Substitutions in an antibody Fv designed against UPF0102 protein A2382_02070

The target was UPF0102 protein A2382_02070 from the Microgenomates group: MKKKNLTTGKLGEEIAEKFLKSKNYQIIDKNWGNKFGEIDLICRKNNIYVFVEVKTKVGDYFGTPENMFDQRKLFKVKKMANAYLTKHGLINTQSRIDVVAITLDRNRNTQNINHYEAVY

The starting Fv, with its heavy chain (HC) and light chain (LC) each numbered sequentially, was: VH: QVQLVESGGGVVQPGRSLRLSCAASGFTFSDYDMHWVRQAPGKGLEWVALITRSGDKKYYADSVKGRFTISRDNSKNTVYLQVNTLRAEDTALYYCAREGGPEDSDEPNYFAYWGQGTLVTVSS VL: QSVLTQPPSVSAAPGQMVTISCSGSSSNIGFLAASWYQHLPGTAPKLLIYDNDERPSGIPDRFSGSKSGTSVTLGITGLQTGDEADYYCGTGDIVLERAVFGGGTKLTVL

In silico complex, binder last:
Amino acid sequence: MKKKNLTTGKLGEEIAEKFLKSKNYQIIDKNWGNKFGEIDLICRKNNIYVFVEVKTKVGDYFGTPENMFDQRKLFKVKKMANAYLTKHGLINTQSRIDVVAITLDRNRNTQNINHYEAVY
Amino acid sequence: QVQLVESGGGVVQPGRSLRLSCAASGFTFSDYDMHWVRQAPGKGLEWVALITRSGDKKYYADSVKGRFTISRDNSKNTVYLQVNTLRAEDTALYYCAREGGPEDSDEPNYFAYWGQGTLVTVSS
Amino acid sequence: QSVLTQPPSVSAAPGQMVTISCSGSSSNIGFLAASWYQHLPGTAPKLLIYDNDERPSGIPDRFSGSKSGTSVTLGITGLQTGDEADYYCGTGDIVLERAVFGGGTKLTVL
Repeated sequence: MKKKNLTTGKLGEEIAEKFLKSKNYQIIDKNWGNKFGEIDLICRKNNIYVFVEVKTKVGDYFGTPENMFDQRKLFKVKKMANAYLTKHGLINTQSRIDVVAITLDRNRNTQNINHYEAVY
Repeated sequence: QVQLVESGGGVVQPGRSLRLSCAASGFTFSDYDMHWVRQAPGKGLEWVALITRSGDKKYYADSVKGRFTISRDNSKNTVYLQVNTLRAEDTALYYCAREGGPEDSDEPNYFAYWGQGTLVTVSS
Repeated sequence: QSVLTQPPSVSAAPGQMVTISCSGSSSNIGFLAASWYQHLPGTAPKLLIYDNDERPSGIPDRFSGSKSGTSVTLGITGLQTGDEADYYCGTGDIVLERAVFGGGTKLTVL
């Protein structure tokens, strides 16, 4: 009952969080930022900070590869990641940008999860 | 088809309060972040406040922070601006604006739709 | 003082061309897309350009936008007397956590 009010995007973020936990990522923060810029998930694994953009769609299609790896959007995520590292005194720490793509069926069940590492 | 109609302006003395309203129609109101923008006589446009579509986040210009409160009622398709402790420099035409345009955008940080404004005059 | 800096005025004769600059910083124009508005007295502002260089339906192609680094430019060719107005750039600012407008540019068509 509690999950029936989640948007597709918020549901996808919950799924991505659980998926990354299952792969031994430590979840550091979620939805960090403000209205003008936000990072969906901030994780750590093997002393590397991993900033995650979550993409969620209902059905079988994510669009073209260019839509999944839109360089303008990834550049914004990179800038937000740098702001996070600076604020927390982590400027010399290794980091990367990942994409987690979630496909839901029409019943909102997970159909597929694709994890793309170091996309920027 | 998209319409935004502001109301609630008027002439008030310094230190008093007004509640501005913006009634929206012609679109799914709960899908959009809403803004207030003002223009004082002889001055440029000044952004005042925004409220996100769910109402969970609110942002204010420094000039009004602590004195103005933005709110929304998605069941009435209305956004409000409570303007408290009014000062002479708050005299302005207050516009309601919907974020974005007719196209879908991941980052709709522009305003295709504006109301006609409601005038607030702060005078003794 | 405006976060986004525009010249206070520009002018040119009918049929000629002008550009209006808008200078920002890495936290606004360098981070987010900008937009341009025409504002005539007694009317609501009118969107001319969004996403730096896109025109909404109904805006003629003599209006154009471009972005370079932390600045954007509005170009108007084939000037008409009806173009006499105030012009504003706008965007968001990630650090100030708000939307921002430039101070405006008054265009006079001689």

All structures and binding effects below were predicted by a model, and experiments might show something different.

Step 1 combined HC E107Y with LC R98L. HC E107 had rested against target K76 and formed a salt bridge with it, while LC R98 only grazed target F36. The variant was a poorer predicted binder than the starting Fv, which remained the working design. It could not be placed reliably on the target. Losing the acid opposite a lysine was a plausible cause, though neither substitution was tested alone.

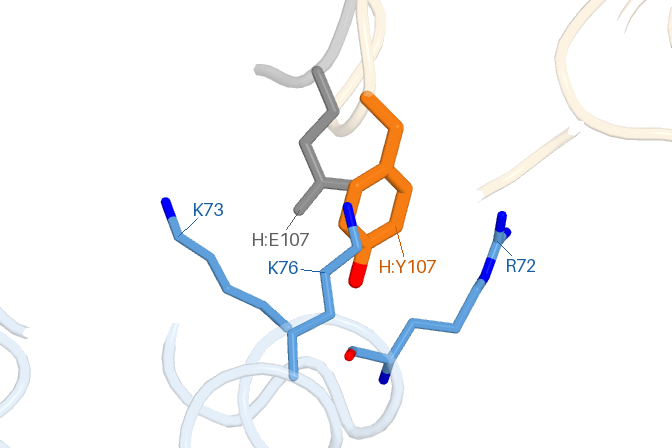
HC E107Y overlaid on the earlier pose near target R72, K73 and K76, with the old side chain gray, the new one orange and target residues blue. In every panel, a dashed line is a polar contact in that particular model; the text counts only contacts that most of the models share.

Step 2 tried HC Y59F with LC L32F/R98G. HC Y59 had touched target N34 and K35 and hydrogen-bonded to the K35 backbone. LC L32 lay against target F36, which LC R98 just reached. Computed binding stayed about level, and the substitutions were not kept. In a shifted pose, HC F59 still met K35 without the hydrogen bond, and LC F32 still met F36. Gains elsewhere, including a hydrogen bond from HC K57 to the target N34 backbone, may have offset losses such as the salt bridge from HC E107 to target K76.

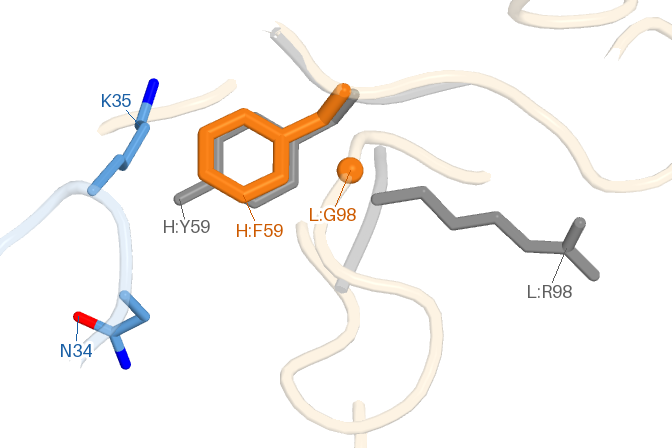
HC Y59F and LC R98G near target N34 and K35, with the old binder overlaid on the new pose.

Step 3 made one substitution in CDR-L3, LC I94F. The isoleucine had contacted target F36, G37 and M80, and its backbone hydrogen-bonded to target N34. Computed binding went up sharply, and this became the working design. The phenylalanine kept all of those interactions and also lay against target W32 and N34. Its broad ring probably covered more of the surface between the target's strand residues and the helix carrying M80.

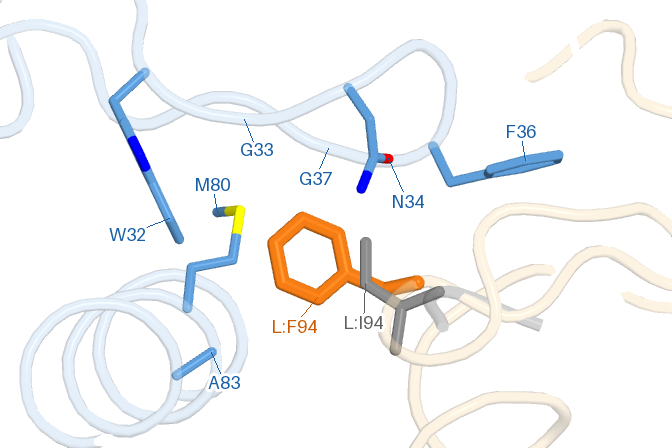
LC I94F among target W32, N34, F36, G37 and M80.

In step 4, HC D104Y was paired with LC F31R. HC D104 had no lasting target contact, whereas LC F31, in CDR-L1, leaned on the helical target residues K76, K79 and M80. The pair was expected to reduce affinity greatly and was dropped. No dependable pose emerged. An arginine beside two lysines would likely be repelled where a ring could lie along their hydrocarbon stems, although the HC substitution may have contributed.

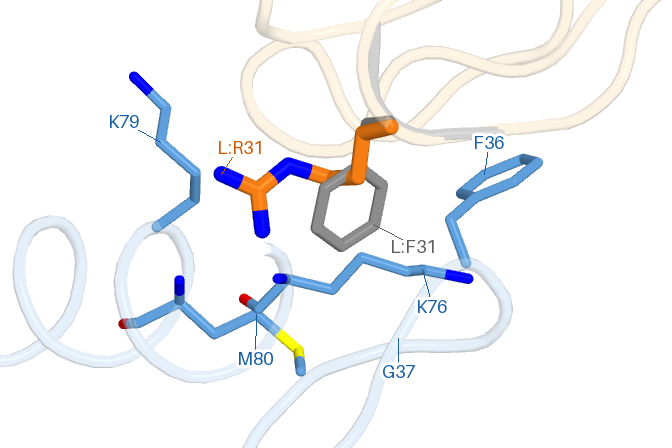
LC F31R overlaid on the earlier pose beside target K76, K79 and M80.

Step 5 tested HC N109F, at a CDR-H3 position that had no consistent contact with the target. The result was a much poorer predicted binder, so the working design kept its asparagine. The model gave no trustworthy placement, leaving no contacts to explain the drop. The ring may have been hard to accommodate in the loop as it then stood.

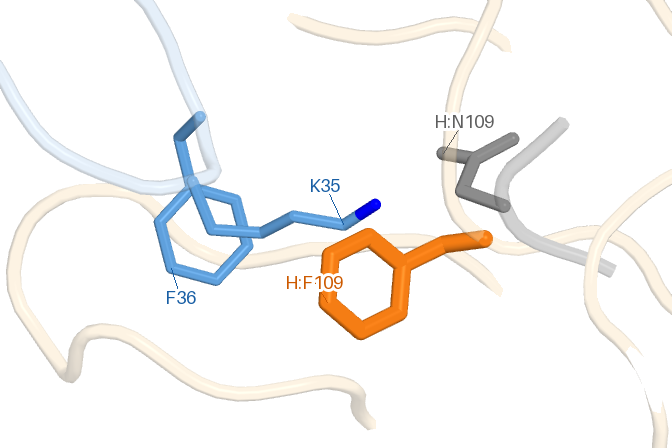
HC N109F near target K35 and F36.

Step 6 brought together HC E99D/G101N and LC F31Y. HC E99 had formed a salt bridge with target K35, HC G101 had no stable contact, and LC F31 sat against target K76, K79 and M80. Computed binding went down steeply, and the set was discarded. The binding geometry was left uncertain. A shorter acid might have reached K35 less easily, but a stiffer loop without its glycine or the added hydroxyl on the LC ring could equally have been responsible.

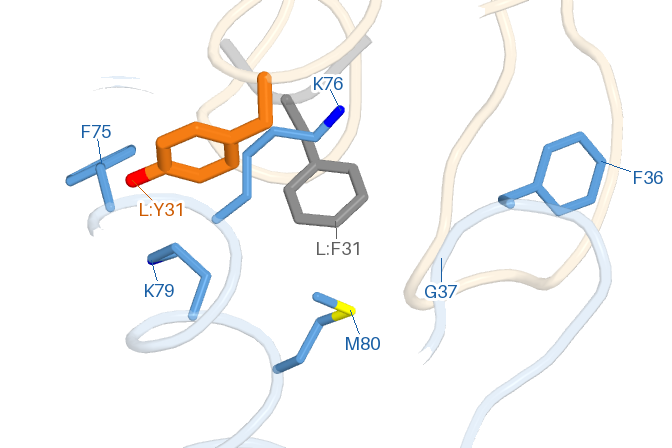
LC F31Y overlaid on the earlier pose near target F75, K76, K79 and M80.

Step 7 introduced LC V95W/A99V in CDR-L3. LC V95 had made no lasting contact, and LC A99 only brushed target F36. This variant was expected to be a stronger binder, and both substitutions joined LC I94F in the working design. The tryptophan reached target A83 and K87 on the helix, and the new valine settled against F36, as did HC N109. The added nonpolar contact probably outweighed two other changes: LC F31 left target K76, and HC D106 came close to the like-charged target D70.

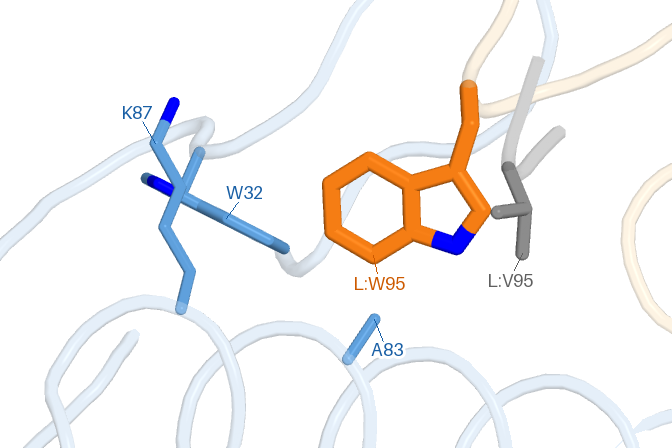
LC V95W with target W32, A83 and K87.

Step 8 applied HC N109F to the updated working design, in which the asparagine touched target F36. The substitution was expected to reduce affinity severely and was not retained. The ring contacted target K35 and F36, but LC F94 lost its backbone hydrogen bond to target N34 and LC V99 came away from F36. In these surroundings, the extra bulk seemed to gain its contacts at the expense of CDR-L3.

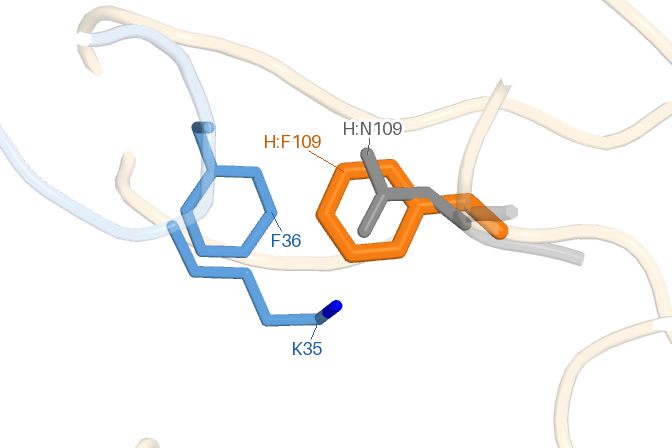
HC N109F beside target K35 and F36.

Step 9 was LC R98Q, replacing an arginine that had only glancing contact with target F36. Predicted affinity was essentially unchanged, and the arginine stayed. The glutamine touched F36 just as lightly, suggesting that the charge at this peripheral position mattered little.

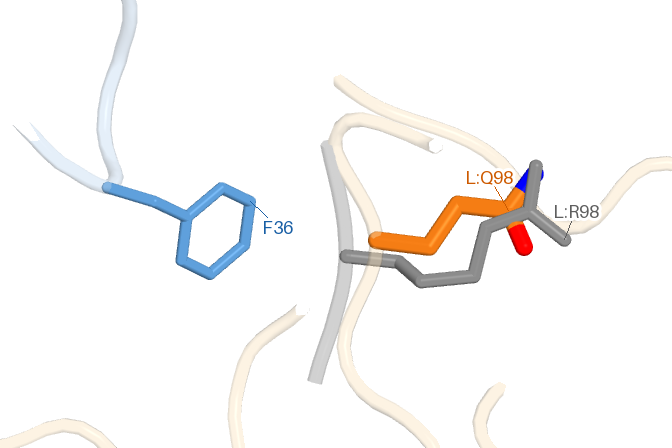
LC R98Q near target F36.

Step 10 examined HC D106I in CDR-H3, where the aspartate had been close to the negatively charged target D70. Computed binding hardly moved, and the working design was left as it was. The isoleucine removed the pairing of like charges and rested on target R72. Both changes looked favorable, so the contacts did not explain the lack of a gain.

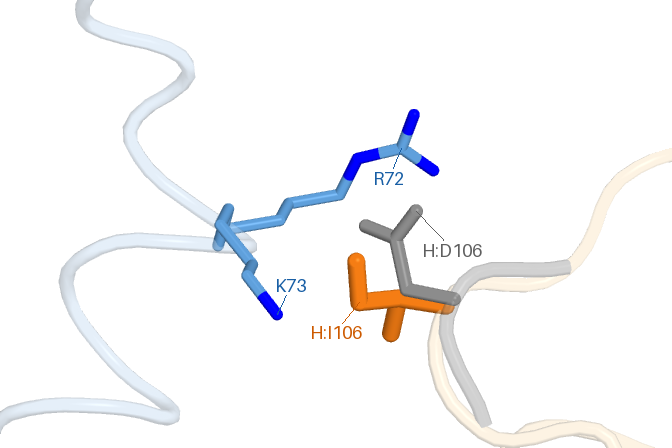
HC D106I near target R72 and K73, with the old binder overlaid on the new pose.

In step 11, LC G92N added a side chain where the glycine had scarcely reached target F36. The variant was expected to be a weaker binder and was set aside. The asparagine did contact F36, but that ring changed partners, leaving LC L32 and HC N109 for HC L50, HC Y59 and LC E97. The glycine had probably left room for F36 to sit in a more favorable position.

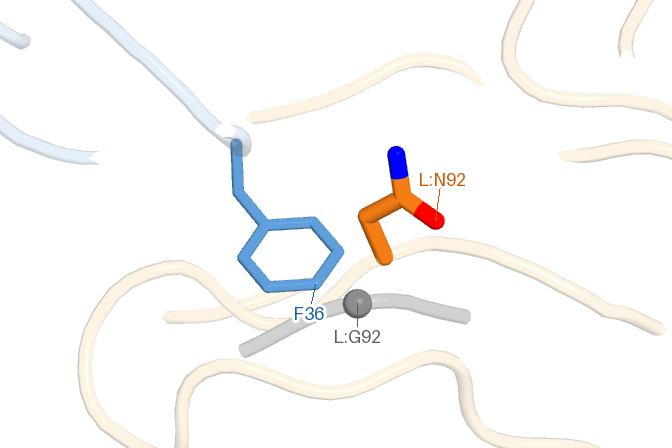
LC G92N next to target F36.

Step 12 combined HC D33N with LC L32A/F94L. HC D33 had formed a salt bridge with target K35, LC L32 touched target F36, and LC F94 spanned target W32, G33, N34, F36, G37 and M80. Computed binding went down, and none of the three was kept. HC N33 only skimmed K35, LC A32 made no stable contact, and LC L94 retained just M80. Each substitution gave up an interaction, so the cost may have been shared.

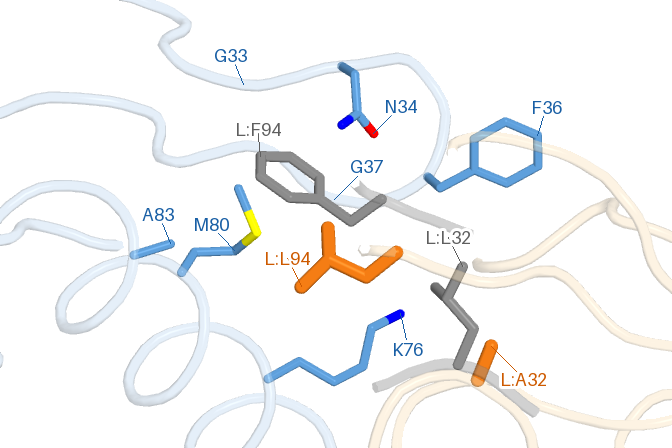
LC L32A/F94L with target N34, F36, G37 and M80.

Step 13 made three CDR-H3 substitutions, HC G100A/D106I/N109F. HC G100 had no regular contact, HC D106 lay near target D70, and HC N109 touched target F36. Together they were expected to enhance affinity, and all three entered the working design. HC I106 lay along target R72, K73 and K76, HC F109 met target K35 and F36, and HC E107 gained a salt bridge to target K79. The CDR-L3 contacts lost in step 8 survived. HC A100 did not engage the target but may have shaped the loop to suit the other two substitutions, neither of which had helped alone. It was never tested separately, so the gain could be credited only to the combination.

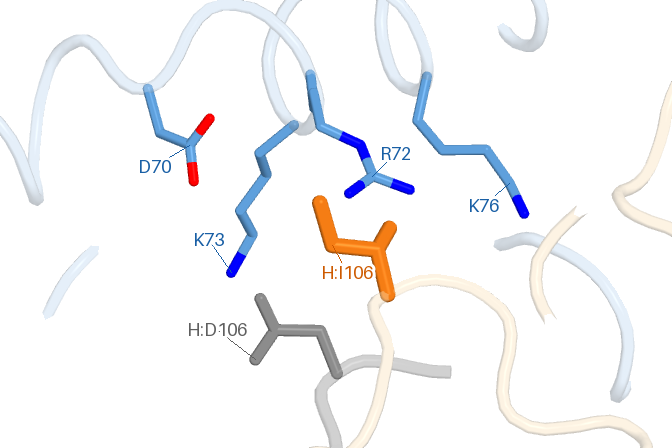
HC D106I with target D70, R72, K73 and K76.

Step 14 tried LC F31D/L32Y in CDR-L1. LC F31 had contacted target K79, M80 and A83, with a backbone hydrogen bond to K79, and LC L32 flanked target F36. This was a far poorer predicted binder and was not carried forward. LC D31 formed a salt bridge with target R72 and LC Y32 hydrogen-bonded to the F36 backbone, but the pose moved, and HC I106 and E107 no longer lay against target K76. The new polar bonds apparently could not replace the lost packing on the helix.

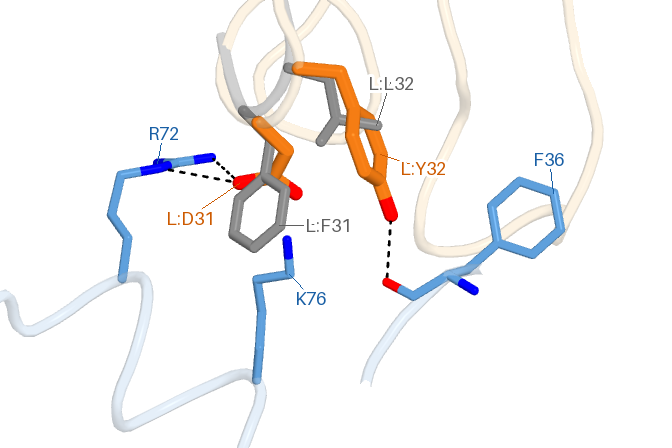
LC F31D/L32Y near target F36, R72 and K76, with the old binder overlaid on the new pose.

Step 15 joined HC Y59M to LC F94L/R98K. HC Y59 had lain against target K35 and hydrogen-bonded to its backbone, LC F94 covered the patch around target W32, F36 and M80, and LC R98 grazed F36. Computed binding fell a long way, and the working design stood. HC M59 touched K35 and F36 without the hydrogen bond, and LC K98 remained marginal. LC L94 kept its backbone bond to target N34 but packed only against M80. As in step 12, leucine looked too small for this patch, though its effect was not isolated.

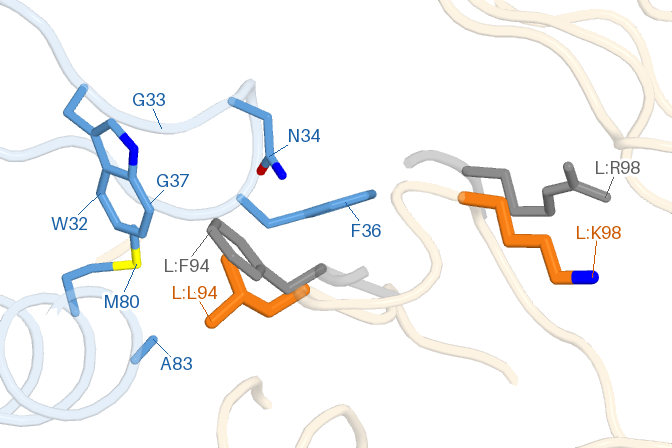
LC F94L/R98K with target W32, N34, F36 and M80.

Step 16 tested LC L32I/D51K/G92W. LC L32 had contacted target F36, LC G92 had brushed it, and LC D51 had no persistent contact. The variant was expected to be a much weaker binder and was rejected. LC I32 still met F36, LC W92 reached target K35, and LC K51 found no partner, while HC E107 lost its salt bridges to target K76 and K79. A tryptophan in place of glycine may have disturbed the fit, and swapping an acid for a lysine probably did not suit so basic a site.

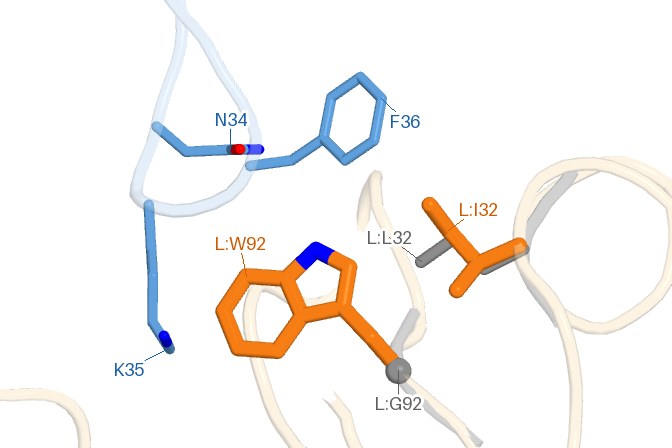
LC L32I/G92W near target N34, K35 and F36, with the old binder overlaid on the new pose.

Step 17 was HC L50R in CDR-H2, where the leucine had rested against target K35. Computed binding dropped heavily, and the leucine was kept. The arginine still touched K35 but set a positive charge beside it. The pose shifted, HC Y59 stopped packing against K35, and HC E107 lost its salt bridge to target K76. Repulsion in a pocket otherwise suited to a lysine was the likely cause.

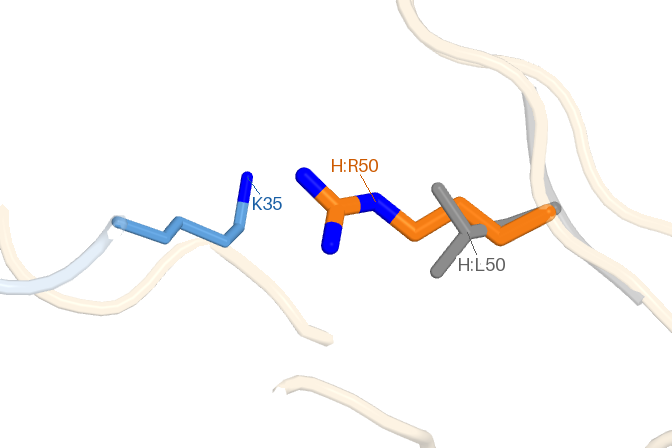
HC L50R beside target K35, with the old binder overlaid on the new pose.

The best design overall came from step 13, carried HC G100A/D106I/N109F and LC I94F/V95W/A99V, and was a far better predicted binder than the starting Fv: VH: QVQLVESGGGVVQPGRSLRLSCAASGFTFSDYDMHWVRQAPGKGLEWVALITRSGDKKYYADSVKGRFTISRDNSKNTVYLQVNTLRAEDTALYYCAREAGPEDSIEPFYFAYWGQGTLVTVSS VL: QSVLTQPPSVSAAPGQMVTISCSGSSSNIGFLAASWYQHLPGTAPKLLIYDNDERPSGIPDRFSGSKSGTSVTLGITGLQTGDEADYYCGTGDFWLERVVFGGGTKLTVL

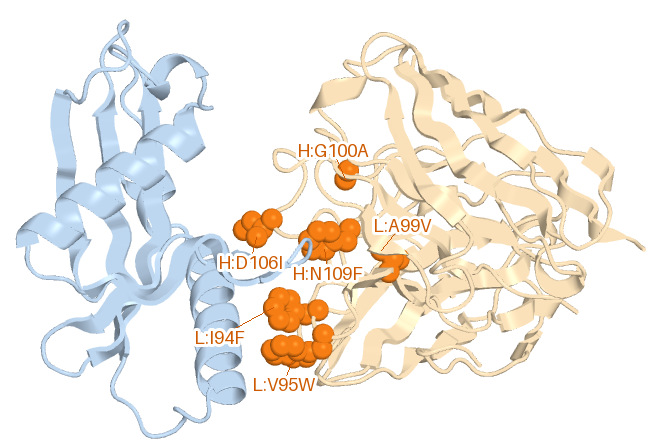
The final complex, with the target pale blue, the binder pale orange and the side chains that differ from the start as orange spheres.

The predictions favored a binder that enclosed the target's loop residues K35 and F36 while also holding the neighboring helix. Target K35 was best served by the acids HC D33 and E99, a nonpolar HC L50, and HC Y59 bonded to its backbone. Target F36 was best surrounded by hydrophobic side chains at LC 32, 94 and 99, with glycine leaving room at LC 92. The clearest single gain came from an aromatic ring at LC 94, which stretched from target W32 to M80. Along the helix, the preferred design placed the aromatic LC F31 and W95 and the aliphatic HC I106 on nonpolar residues and the stems of basic ones, with the acidic HC E107 paired with target K76 and K79.

The predictions went against a positive charge at HC 50 and against variants that enlarged LC 92, put leucine at LC 94, replaced LC F31 or altered the salt-bridging acids, although most of those changes were made alongside others. LC 98 appeared to matter little. Phenylalanine at HC 109 was favored only together with HC G100A/D106I, and on its own it was strongly disfavored.